# Refining a nanobody against a DUF4258 protein

The target is a DUF4258 domain-containing protein from Bacteroidales.

Target sequence: MLDSMKFIFSKHAEEQMLRRGLDKDQVLTVIQNPDEIIADDSEEVVIFQSVIKENEQLFLLRVFINRSKQPKRIVTLYKTTKIKKYYEGKI

Starting nanobody, numbered sequentially along the chain: QVKLEESGGGSVQTGGSLRLTCAASGRIPLNYDMGWFRQAPGKEREFVSGIQRVLGLTGYADSVKGRFTISRDNAKNTVDLQMNSLKPEDTAIYYCAAFRYNPTGGYDPDLAYWGQGTQVTVSS

Folding the sequences together gives this model.
């Protein structure tokens, strides 16, 4: 549905993906269909986040994107079980 | 309350161009895309094009790729669809929408806001 925009994955983001067993398709899915977006008009970095399920456990995948230049840069990401700390939607 | 208003519809000959504009008012959640769907008589409403609000990611149905261009004007809070090289099969009512995709990769009509629609007619 949405055509891919080119994203640059930072070295740190790629390292986090390897450590956590996340692939680019999972990250791009969050970017294309996020459960929540945290963005301030004045801030370069925005957060796209979604609840995902792995092995019967829920995680919040948070993707940090610098939107100030093209191509946009995925600066860091992580998944956390502390969903209520960051997520305001209803699960 | 979310309100979506379309303009720019009309009649053109095959090969012609039209530009549709959707003006949005009210608060649309940031994780909703904005875009265009169309419905010809006797057919189901179909996706045409969408644009992501925060990052500007764009998408197009295969039938319109290369001919239609979606864009957003943040200052005017509008989303435009530039339609070039129009064909008779593009004839439909075009609806502005604010929508989310469902987990299977389609759109979720229960999570969409819709405009009233504008007619586009392309004659031979």
């Amino acid at each position: 549905m949405l055509d891919s925009m080119k994203f640059i994955f930072s070295k740190h983001a790629e390292e986090q993906m390897l450590r956590r067993g996340l692939d680019k398709d999972q990250v791009l899915t969050v970017i294309q269909n996020p459960d929540e977006i945290i963005a301030d008009d004045s801030e370069e970095v925005v957060i796209f986040q979604s609840v995902i399920k792995e092995n019967e456990q829920l995680f919040l995948l948070r993707v940090f994107i610098n939107r100030s230049k093209q191509p946009k840069r995925i600066v860091t990401l992580y998944k956390t079980t502390k969903i209520k700390k960051y997520y305001e939607g209803k699960i | 309350q979310v309100k979506l208003e379309e303009s720019g519809g009309g009649s053109v000959q095959t090969g012609g161009s039209l530009r549709l504009t959707c003006a949005a008012s009210g608060r649309i959640p940031l994780n909703y895309d904005m875009g265009w769907f169309r419905q010809a008589p006797g057919k189901e409403r179909e996706f045409v094009s969408g644009i992501q609000r925060v990052l500007g990611l764009t998408g197009y149905a295969d039938s319109v790729k290369g001919r239609f261009t979606i864009s957003r004007d943040n200052a005017k809070n509008t989303v435009d669809l530039q339609m070039n090289s129009l064909k008779p099969e593009d004839t439909a009512i075009y609806y502005c929408a604010a929508f989310r995709y469902n987990p299977t990769g389609g759109y979720d009509p229960d999570l969409a806001y819709w405009g009233q629609g504008t007619q586009v007619t392309v004659s031979s």

All structures and binding outcomes here are computed predictions, not measurements.

## The three binding loops

What happens with Val54→Met and Phe99→Leu? The binder's Val54, in CDR2, rests against target Ile37, Val46 and Phe48, while its Phe99, in CDR3, has no consistent partner.

Result: This variant is expected to reduce affinity sharply, and no reliable bound structure emerges. Methionine may be too long for valine's spot, though either change could be responsible.

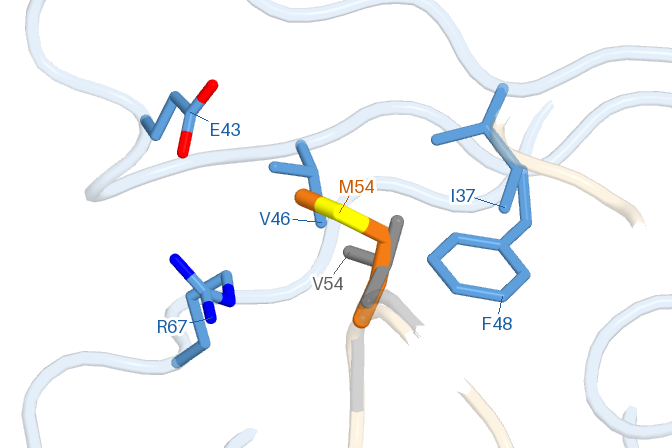
Val54→Met beside target Ile37, Val46 and Phe48, with the old side chain gray, the new one orange and target residues blue. Dashes in these pictures mark polar contacts in a single prediction; the discussion ignores those that don't recur across predictions.

How do Asn31→Phe and Tyr101→Phe fare? In CDR1, Asn31 hydrogen-bonds to the target backbone at Pro34 and Asp35 and touches Pro34 and Ile37. In CDR3, Tyr101 touches target Met1 and bonds through its backbone to Asn33.

Result: Affinity is expected to fall. Phe101 keeps the backbone bond and shifts to target Leu2. Phe31 lies against target Pro34, Asp35 and Ile37, but its ring cannot supply asparagine's hydrogen bonds, a likely cost.

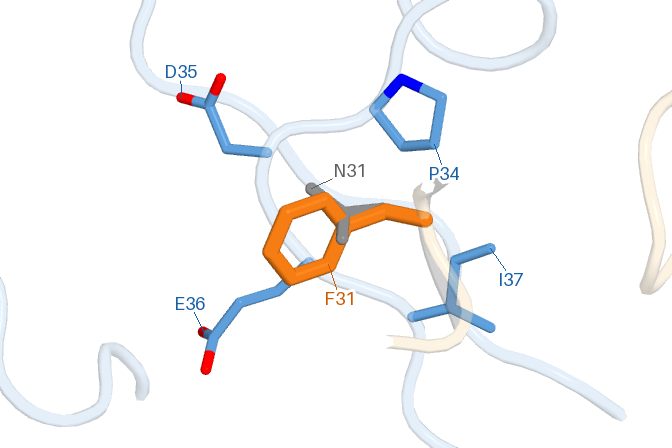
Asn31→Phe beside target Pro34, Asp35 and Ile37.

What about Leu55→Glu with Phe99→Trp? CDR2's Leu55 sits among target Phe7, Phe48, Ile65 and Lys72, whereas Phe99 makes no lasting contact.

Result: A large reduction in affinity is expected, and the binder cannot be placed with confidence. Burying a charge among mostly oily side chains is a plausible cause, although the bulky tryptophan may contribute.

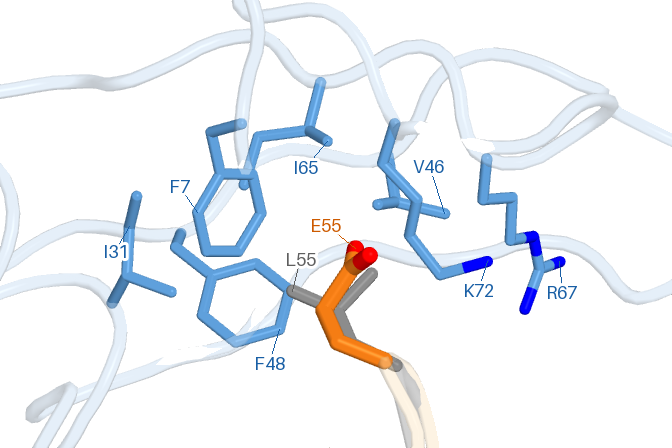
Leu55→Glu overlaid on the earlier design's pose, among target Phe7, Phe48, Ile65 and Lys72.

What follows from Leu55→Val and Arg100→Ser? Leu55 occupies that hydrophobic patch. CDR3's Arg100 forms a salt bridge with target Asp35 and hydrogen-bonds to Asn33 and the Pro34 backbone.

Result: These changes are also expected to reduce affinity greatly, leaving no dependable complex. Valine has less reach than leucine and serine cannot form a salt bridge, so both sites may suffer.

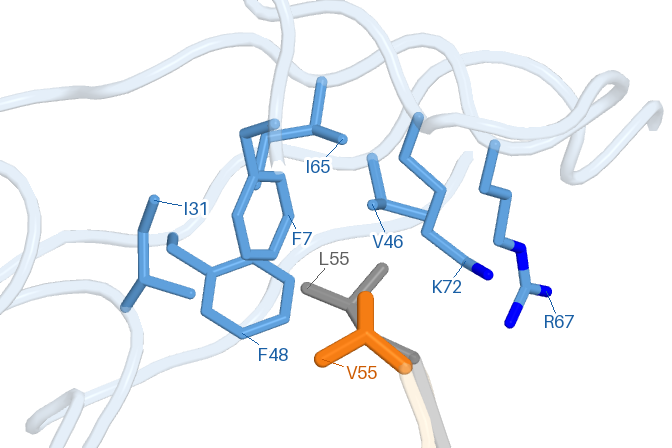
Leu55→Val among target Phe7, Phe48, Ile65 and Lys72.

Do Gly56→Leu and Phe99→Leu make a difference? CDR2's Gly56 only grazes target Met5, and Phe99 has no regular partner.

Result: Expected affinity is about the same, so the starting design stays. Neither leucine engages the target consistently. This suggests, without proving it, that Val54→Met was the problem in the first variant.

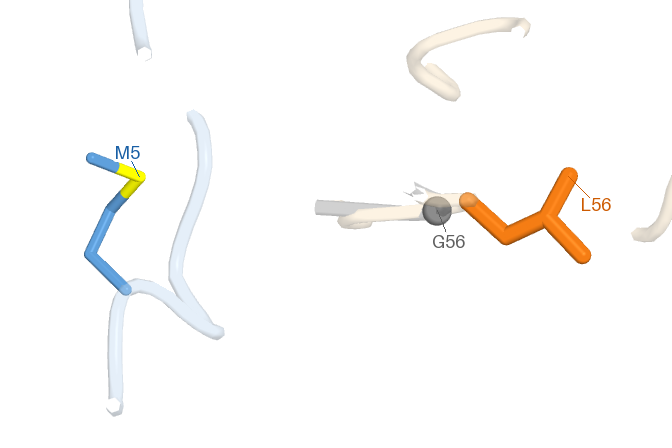
Gly56→Leu near target Met5.

## Around the target's N-terminus

What do Leu57→Ile and Gly59→Val do in CDR2? Leu57 leans on target Met5 and Phe7, and Gly59 brushes Met1, Leu2 and Asp3.

Result: Little change in affinity is expected, and neither change is kept. Ile57 meets target Leu2, Lys6 and Phe7, while Val59 finds no stable contact. Gains and losses may cancel: binder Leu55 adds a backbone hydrogen bond to target Lys72, but binder Thr58 loses one to target Asp3.

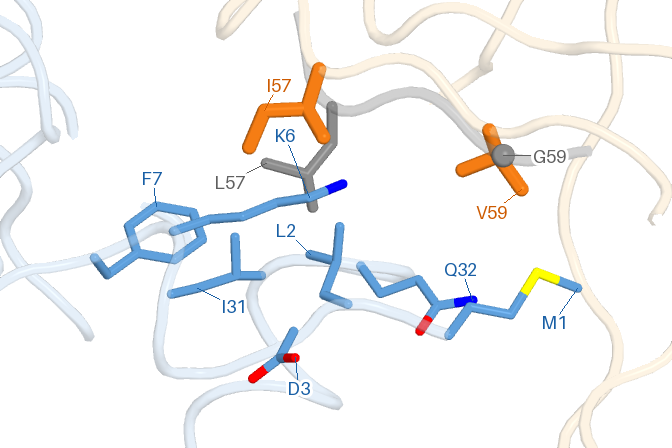
Leu57→Ile and Gly59→Val near target Leu2, Asp3, Lys6 and Phe7.

How does CDR3 respond to Phe99→Tyr and Tyr101→Leu? Phe99 lacks a steady partner, while Tyr101 touches target Met1 and makes a backbone bond to Asn33.

Result: The pair is expected to enhance affinity and gives the best design so far. Leu101 loses the bond but stays on target Met1, now joined by binder Tyr99, Phe37 and Tyr107. Surrounding the flexible methionine with aromatic rings probably helps, though neither change can be credited alone.

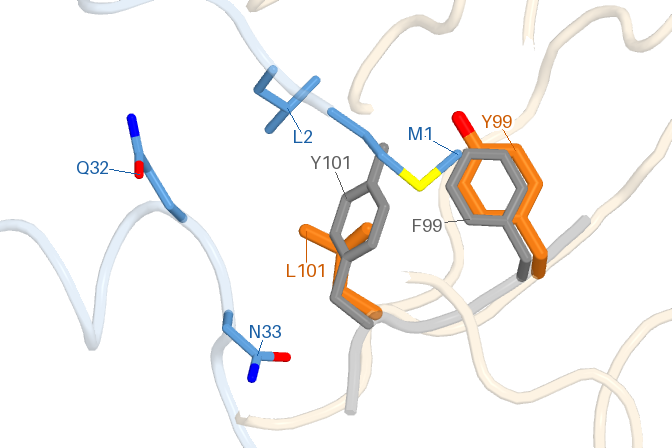
Phe99→Tyr and Tyr101→Leu near target Met1, Leu2, Gln32 and Asn33.

## The Ile37 surface and the Met1 site

Building on that design, what comes of Leu30→Gln and Gly106→Asn? CDR1's Leu30 rests on target Ile37, and CDR3's Gly106 skims target Met1.

Result: Affinity is expected to hold roughly steady, and the variant is set aside. Both new residues keep the old contacts, so these positions seem to accept neutral polar side chains.

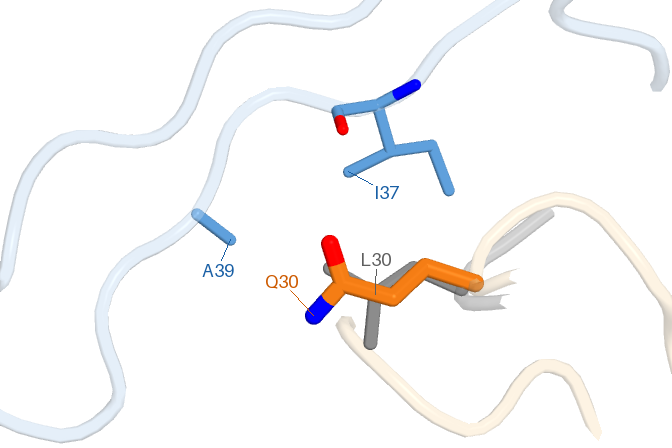
Leu30→Gln beside target Ile37 and Ala39.

What if the changes are Leu30→Asp and Tyr99→Phe? The old residues touch target Ile37 and Met1, respectively.

Result: Reduced affinity is expected. Both contacts persist, but binder Arg100 loses its salt bridge to target Asp35. The new negative charge might disturb that pairing, or the missing tyrosine hydroxyl might matter.

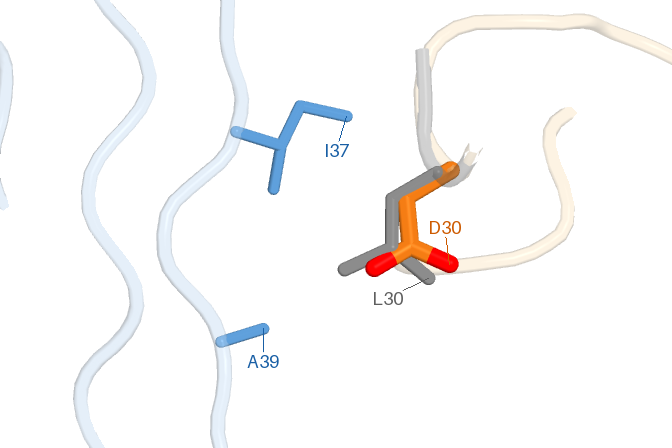
Leu30→Asp beside target Ile37 and Ala39.

Where do Leu30→Ile and Val54→Asp lead? Both old residues touch target Ile37. Val54 also meets target Val46 and Phe48, with a backbone hydrogen bond to Arg67.

Result: Predicted affinity drops steeply, with no trustworthy binding arrangement. Leucine to isoleucine is conservative, so the likelier cause is a carboxylate pressed against hydrophobic strands.

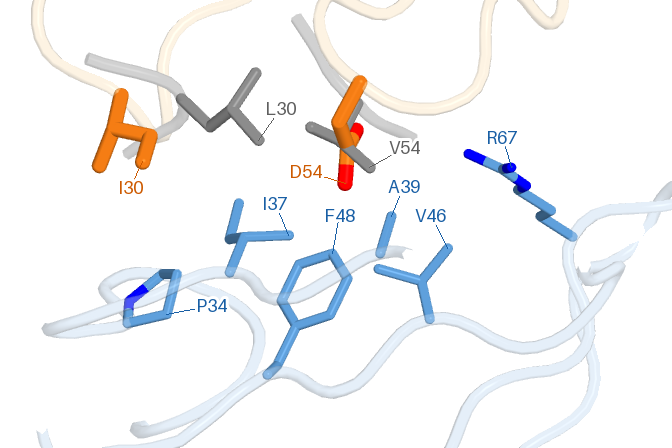
Val54→Asp and Leu30→Ile near target Ile37, Val46, Phe48 and Arg67.

What is the effect of Gly106→Asp and Pro109→Asp in CDR3? Gly106 scarcely reaches target Met1, and Pro109 has no persistent contact.

Result: The variant is expected to reduce affinity. Neither aspartate settles against the target, so contacts don't explain the loss. Altered loop shape or charge is a possibility.

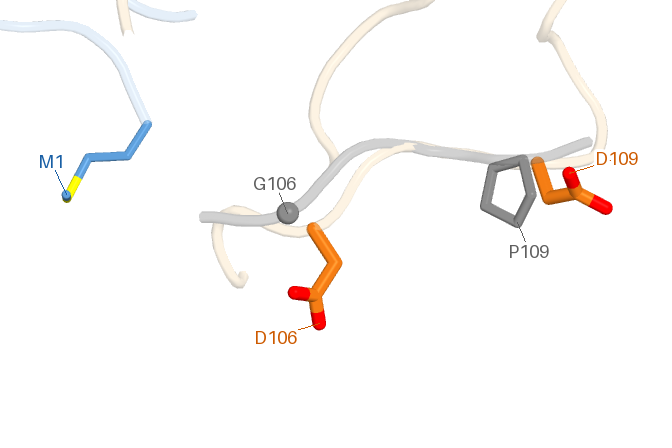
Gly106→Asp and Pro109→Asp with target Met1.

## The patch around Phe48

How about Leu55→Val with Gly106→Leu? Leu55 contacts target Phe7, Phe48, Ile65 and Lys72, while Gly106 is at the fringe of target Met1.

Result: A much lower affinity is expected. Leu106 still only grazes Met1, while Val55 keeps target Phe48 and Lys72 but loses Phe7 and Ile65. The shorter side chain appears to underfill the patch.

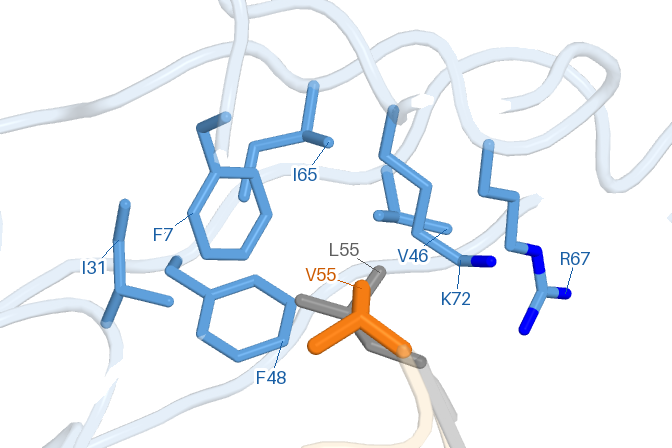
Leu55→Val with target Phe7, Phe48, Ile65 and Lys72.

What do Val54→Tyr and Arg100→His bring? Val54 lies on target Ile37, Val46 and Phe48, and Arg100 bonds with target Asn33, Pro34 and Asp35.

Result: Together they are expected to reduce affinity severely, and no convincing complex forms. Tyrosine may crowd valine's site, while the shorter, mostly uncharged histidine is probably a poor partner for Asp35.

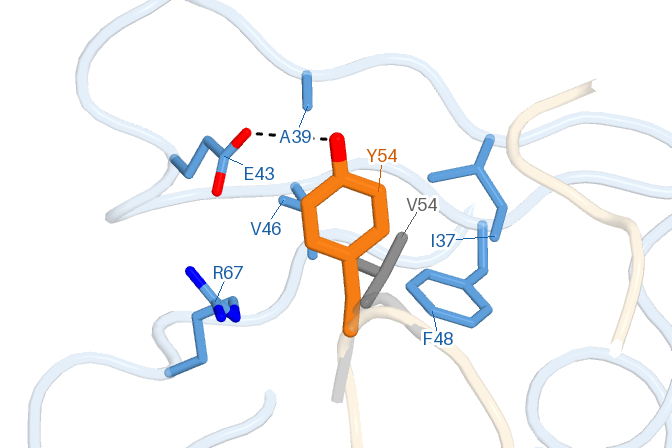
Val54→Tyr near target Ile37, Val46, Phe48 and Arg67.

How do Leu55→Arg and Gly59→Leu play out? Leu55 nestles against target Phe7, Phe48, Ile65 and Lys72, and Gly59 lightly touches the target's first three residues.

Result: Expected affinity falls a long way, and the binder's placement is uncertain. Like glutamate, arginine probably suits this oily patch poorly, and target Lys72 may repel it. An effect of Leu59 cannot be excluded.

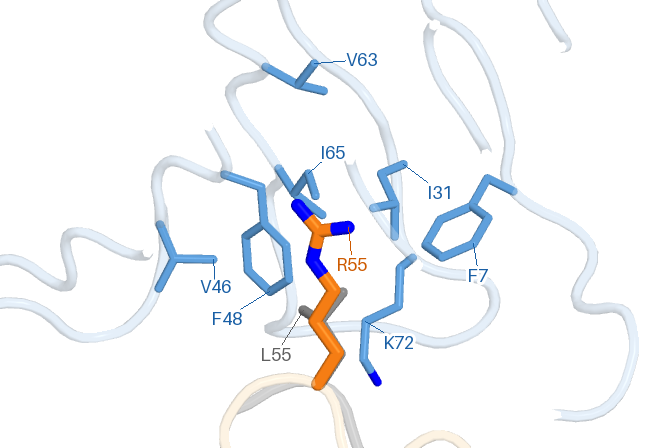
Leu55→Arg overlaid on the earlier design's pose, among target Phe7, Phe48, Ile65 and Lys72.

## CDR3 between Met1 and Asn33

What happens when Tyr99→Asn accompanies Tyr107→Trp? Both binder tyrosines press against target Met1.

Result: This pair is expected to reduce affinity greatly. Neither replacement holds Met1, and binder Phe37 and Leu101 lose it too. The salt bridge from framework Lys65 to target Asp3 also disappears, suggesting that the tyrosine pair helps anchor the target's N-terminus.

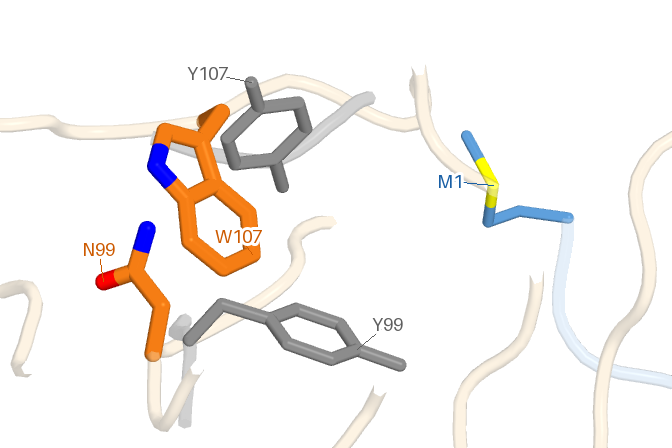
Tyr99→Asn and Tyr107→Trp around target Met1.

And Leu101→Pro with Asn102→Val? Leu101 rests on target Met1, while Asn102 makes only glancing contact with target Asn33.

Result: Enhanced affinity is expected, making this the best design so far. Pro101 merely brushes target Gln32 and Asn33, but Val102's backbone now hydrogen-bonds to Asn33, and binder Pro103 settles against it. Binder Arg100 gives up its hydrogen bonds to target Asn33 and Pro34 yet keeps its salt bridge. The two changes may stiffen the loop in a favorable shape.

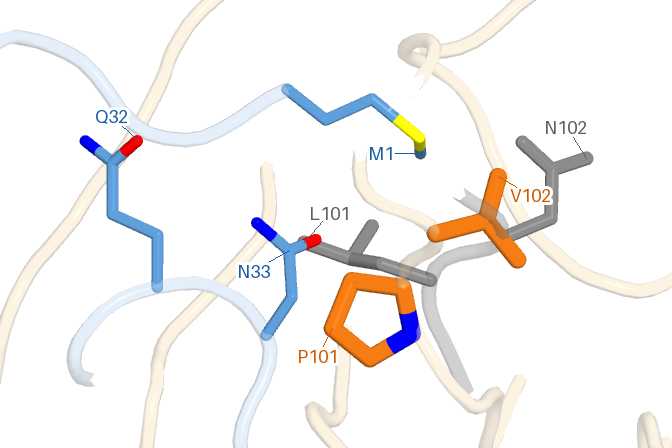
Leu101→Pro and Asn102→Val near target Met1, Gln32 and Asn33.

## Hydrophobic contacts from CDR1 and CDR2

With that loop carried forward, what do Leu30→Ala and Val54→Ile do? Leu30 touches target Ile37, as does Val54, which also meets Val46 and Phe48.

Result: They are expected to reduce affinity. Those contacts survive, but Ile54 lacks valine's backbone bond to target Arg67, and binder Asn31 no longer rests against target Pro34. Extra bulk at 54 or lost bulk at 30 may shift the fit.

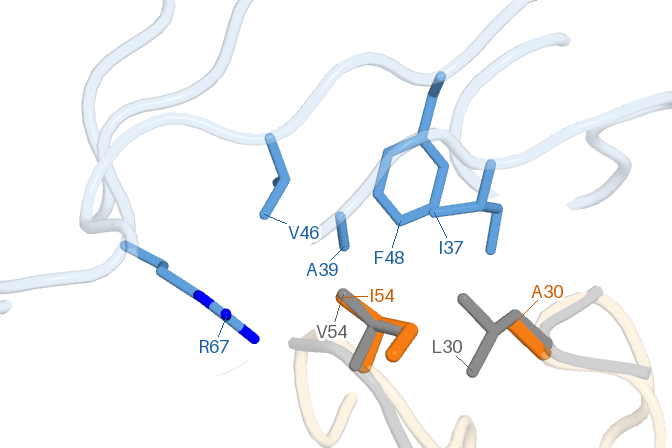
Val54→Ile and Leu30→Ala near target Ile37, Val46, Phe48 and Arg67.

How does Leu55→Val fare alongside Leu57→Thr? Leu55 contacts target Phe7, Phe48, Ile65 and Lys72, and Leu57 covers target Leu2, Met5 and Phe7.

Result: A large loss of affinity is expected. Val55 no longer reaches target Ile65, and Thr57 loses target Phe7. Every variant containing Val55 fares much worse, which points to leucine's reach, although that change is never tested alone.

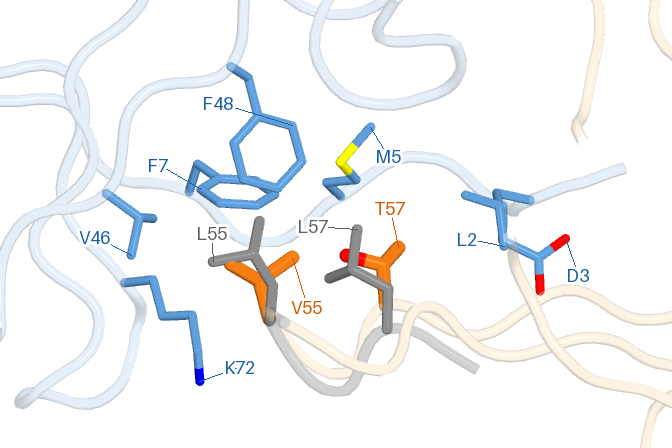
Leu55→Val and Leu57→Thr near target Leu2, Met5, Phe7, Phe48 and Lys72.

## The whole interface

The best design overall carries Phe99→Tyr, Tyr101→Pro (by way of leucine) and Asn102→Val. Together, these changes are expected to enhance affinity greatly over the start, and the interface is predicted with confidence.

Final sequence: QVKLEESGGGSVQTGGSLRLTCAASGRIPLNYDMGWFRQAPGKEREFVSGIQRVLGLTGYADSVKGRFTISRDNAKNTVDLQMNSLKPEDTAIYYCAAYRPVPTGGYDPDLAYWGQGTQVTVSS

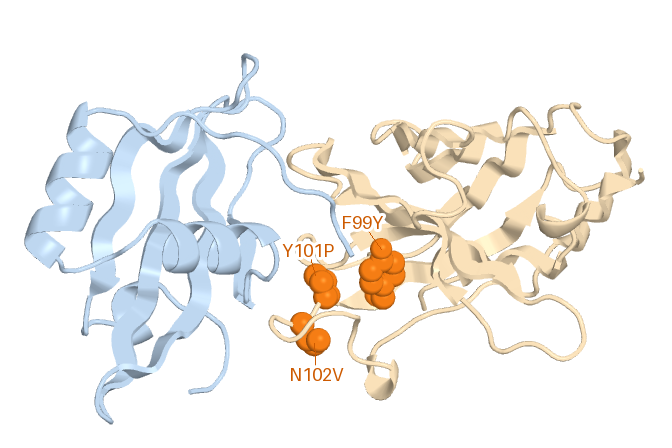
The final complex, with the target pale blue, the binder pale orange and side chains that differ from the start as orange spheres.

The predictions favor closely fitted aliphatic side chains in CDR2: Val54 on target Ile37, Val46 and Phe48, Leu55 reaching target Phe7, Phe48 and Ile65, and a leucine or isoleucine at 57. They also favor aromatic rings around target Met1, supplied by binder Phe37, Phe47, Tyr99 and Tyr107.

Polar contacts complete the modelled interface. Binder Asn31 offers an amide to the target backbone, binder Arg100 and Lys65 pair with target Asp35 and Asp3, and the binder's Pro101–Val102 segment presents its backbone to target Asn33.

Binder positions 30, 56 and 106 appear to tolerate some neutral substitutions. Since changes always come in pairs, individual blame is an inference, but the predictions argue against charge at 54 or 55, extra bulk at 54, a shorter side chain at 55, added aspartates in CDR1 or CDR3, and giving up Asn31, Arg100 or the tyrosines around target Met1.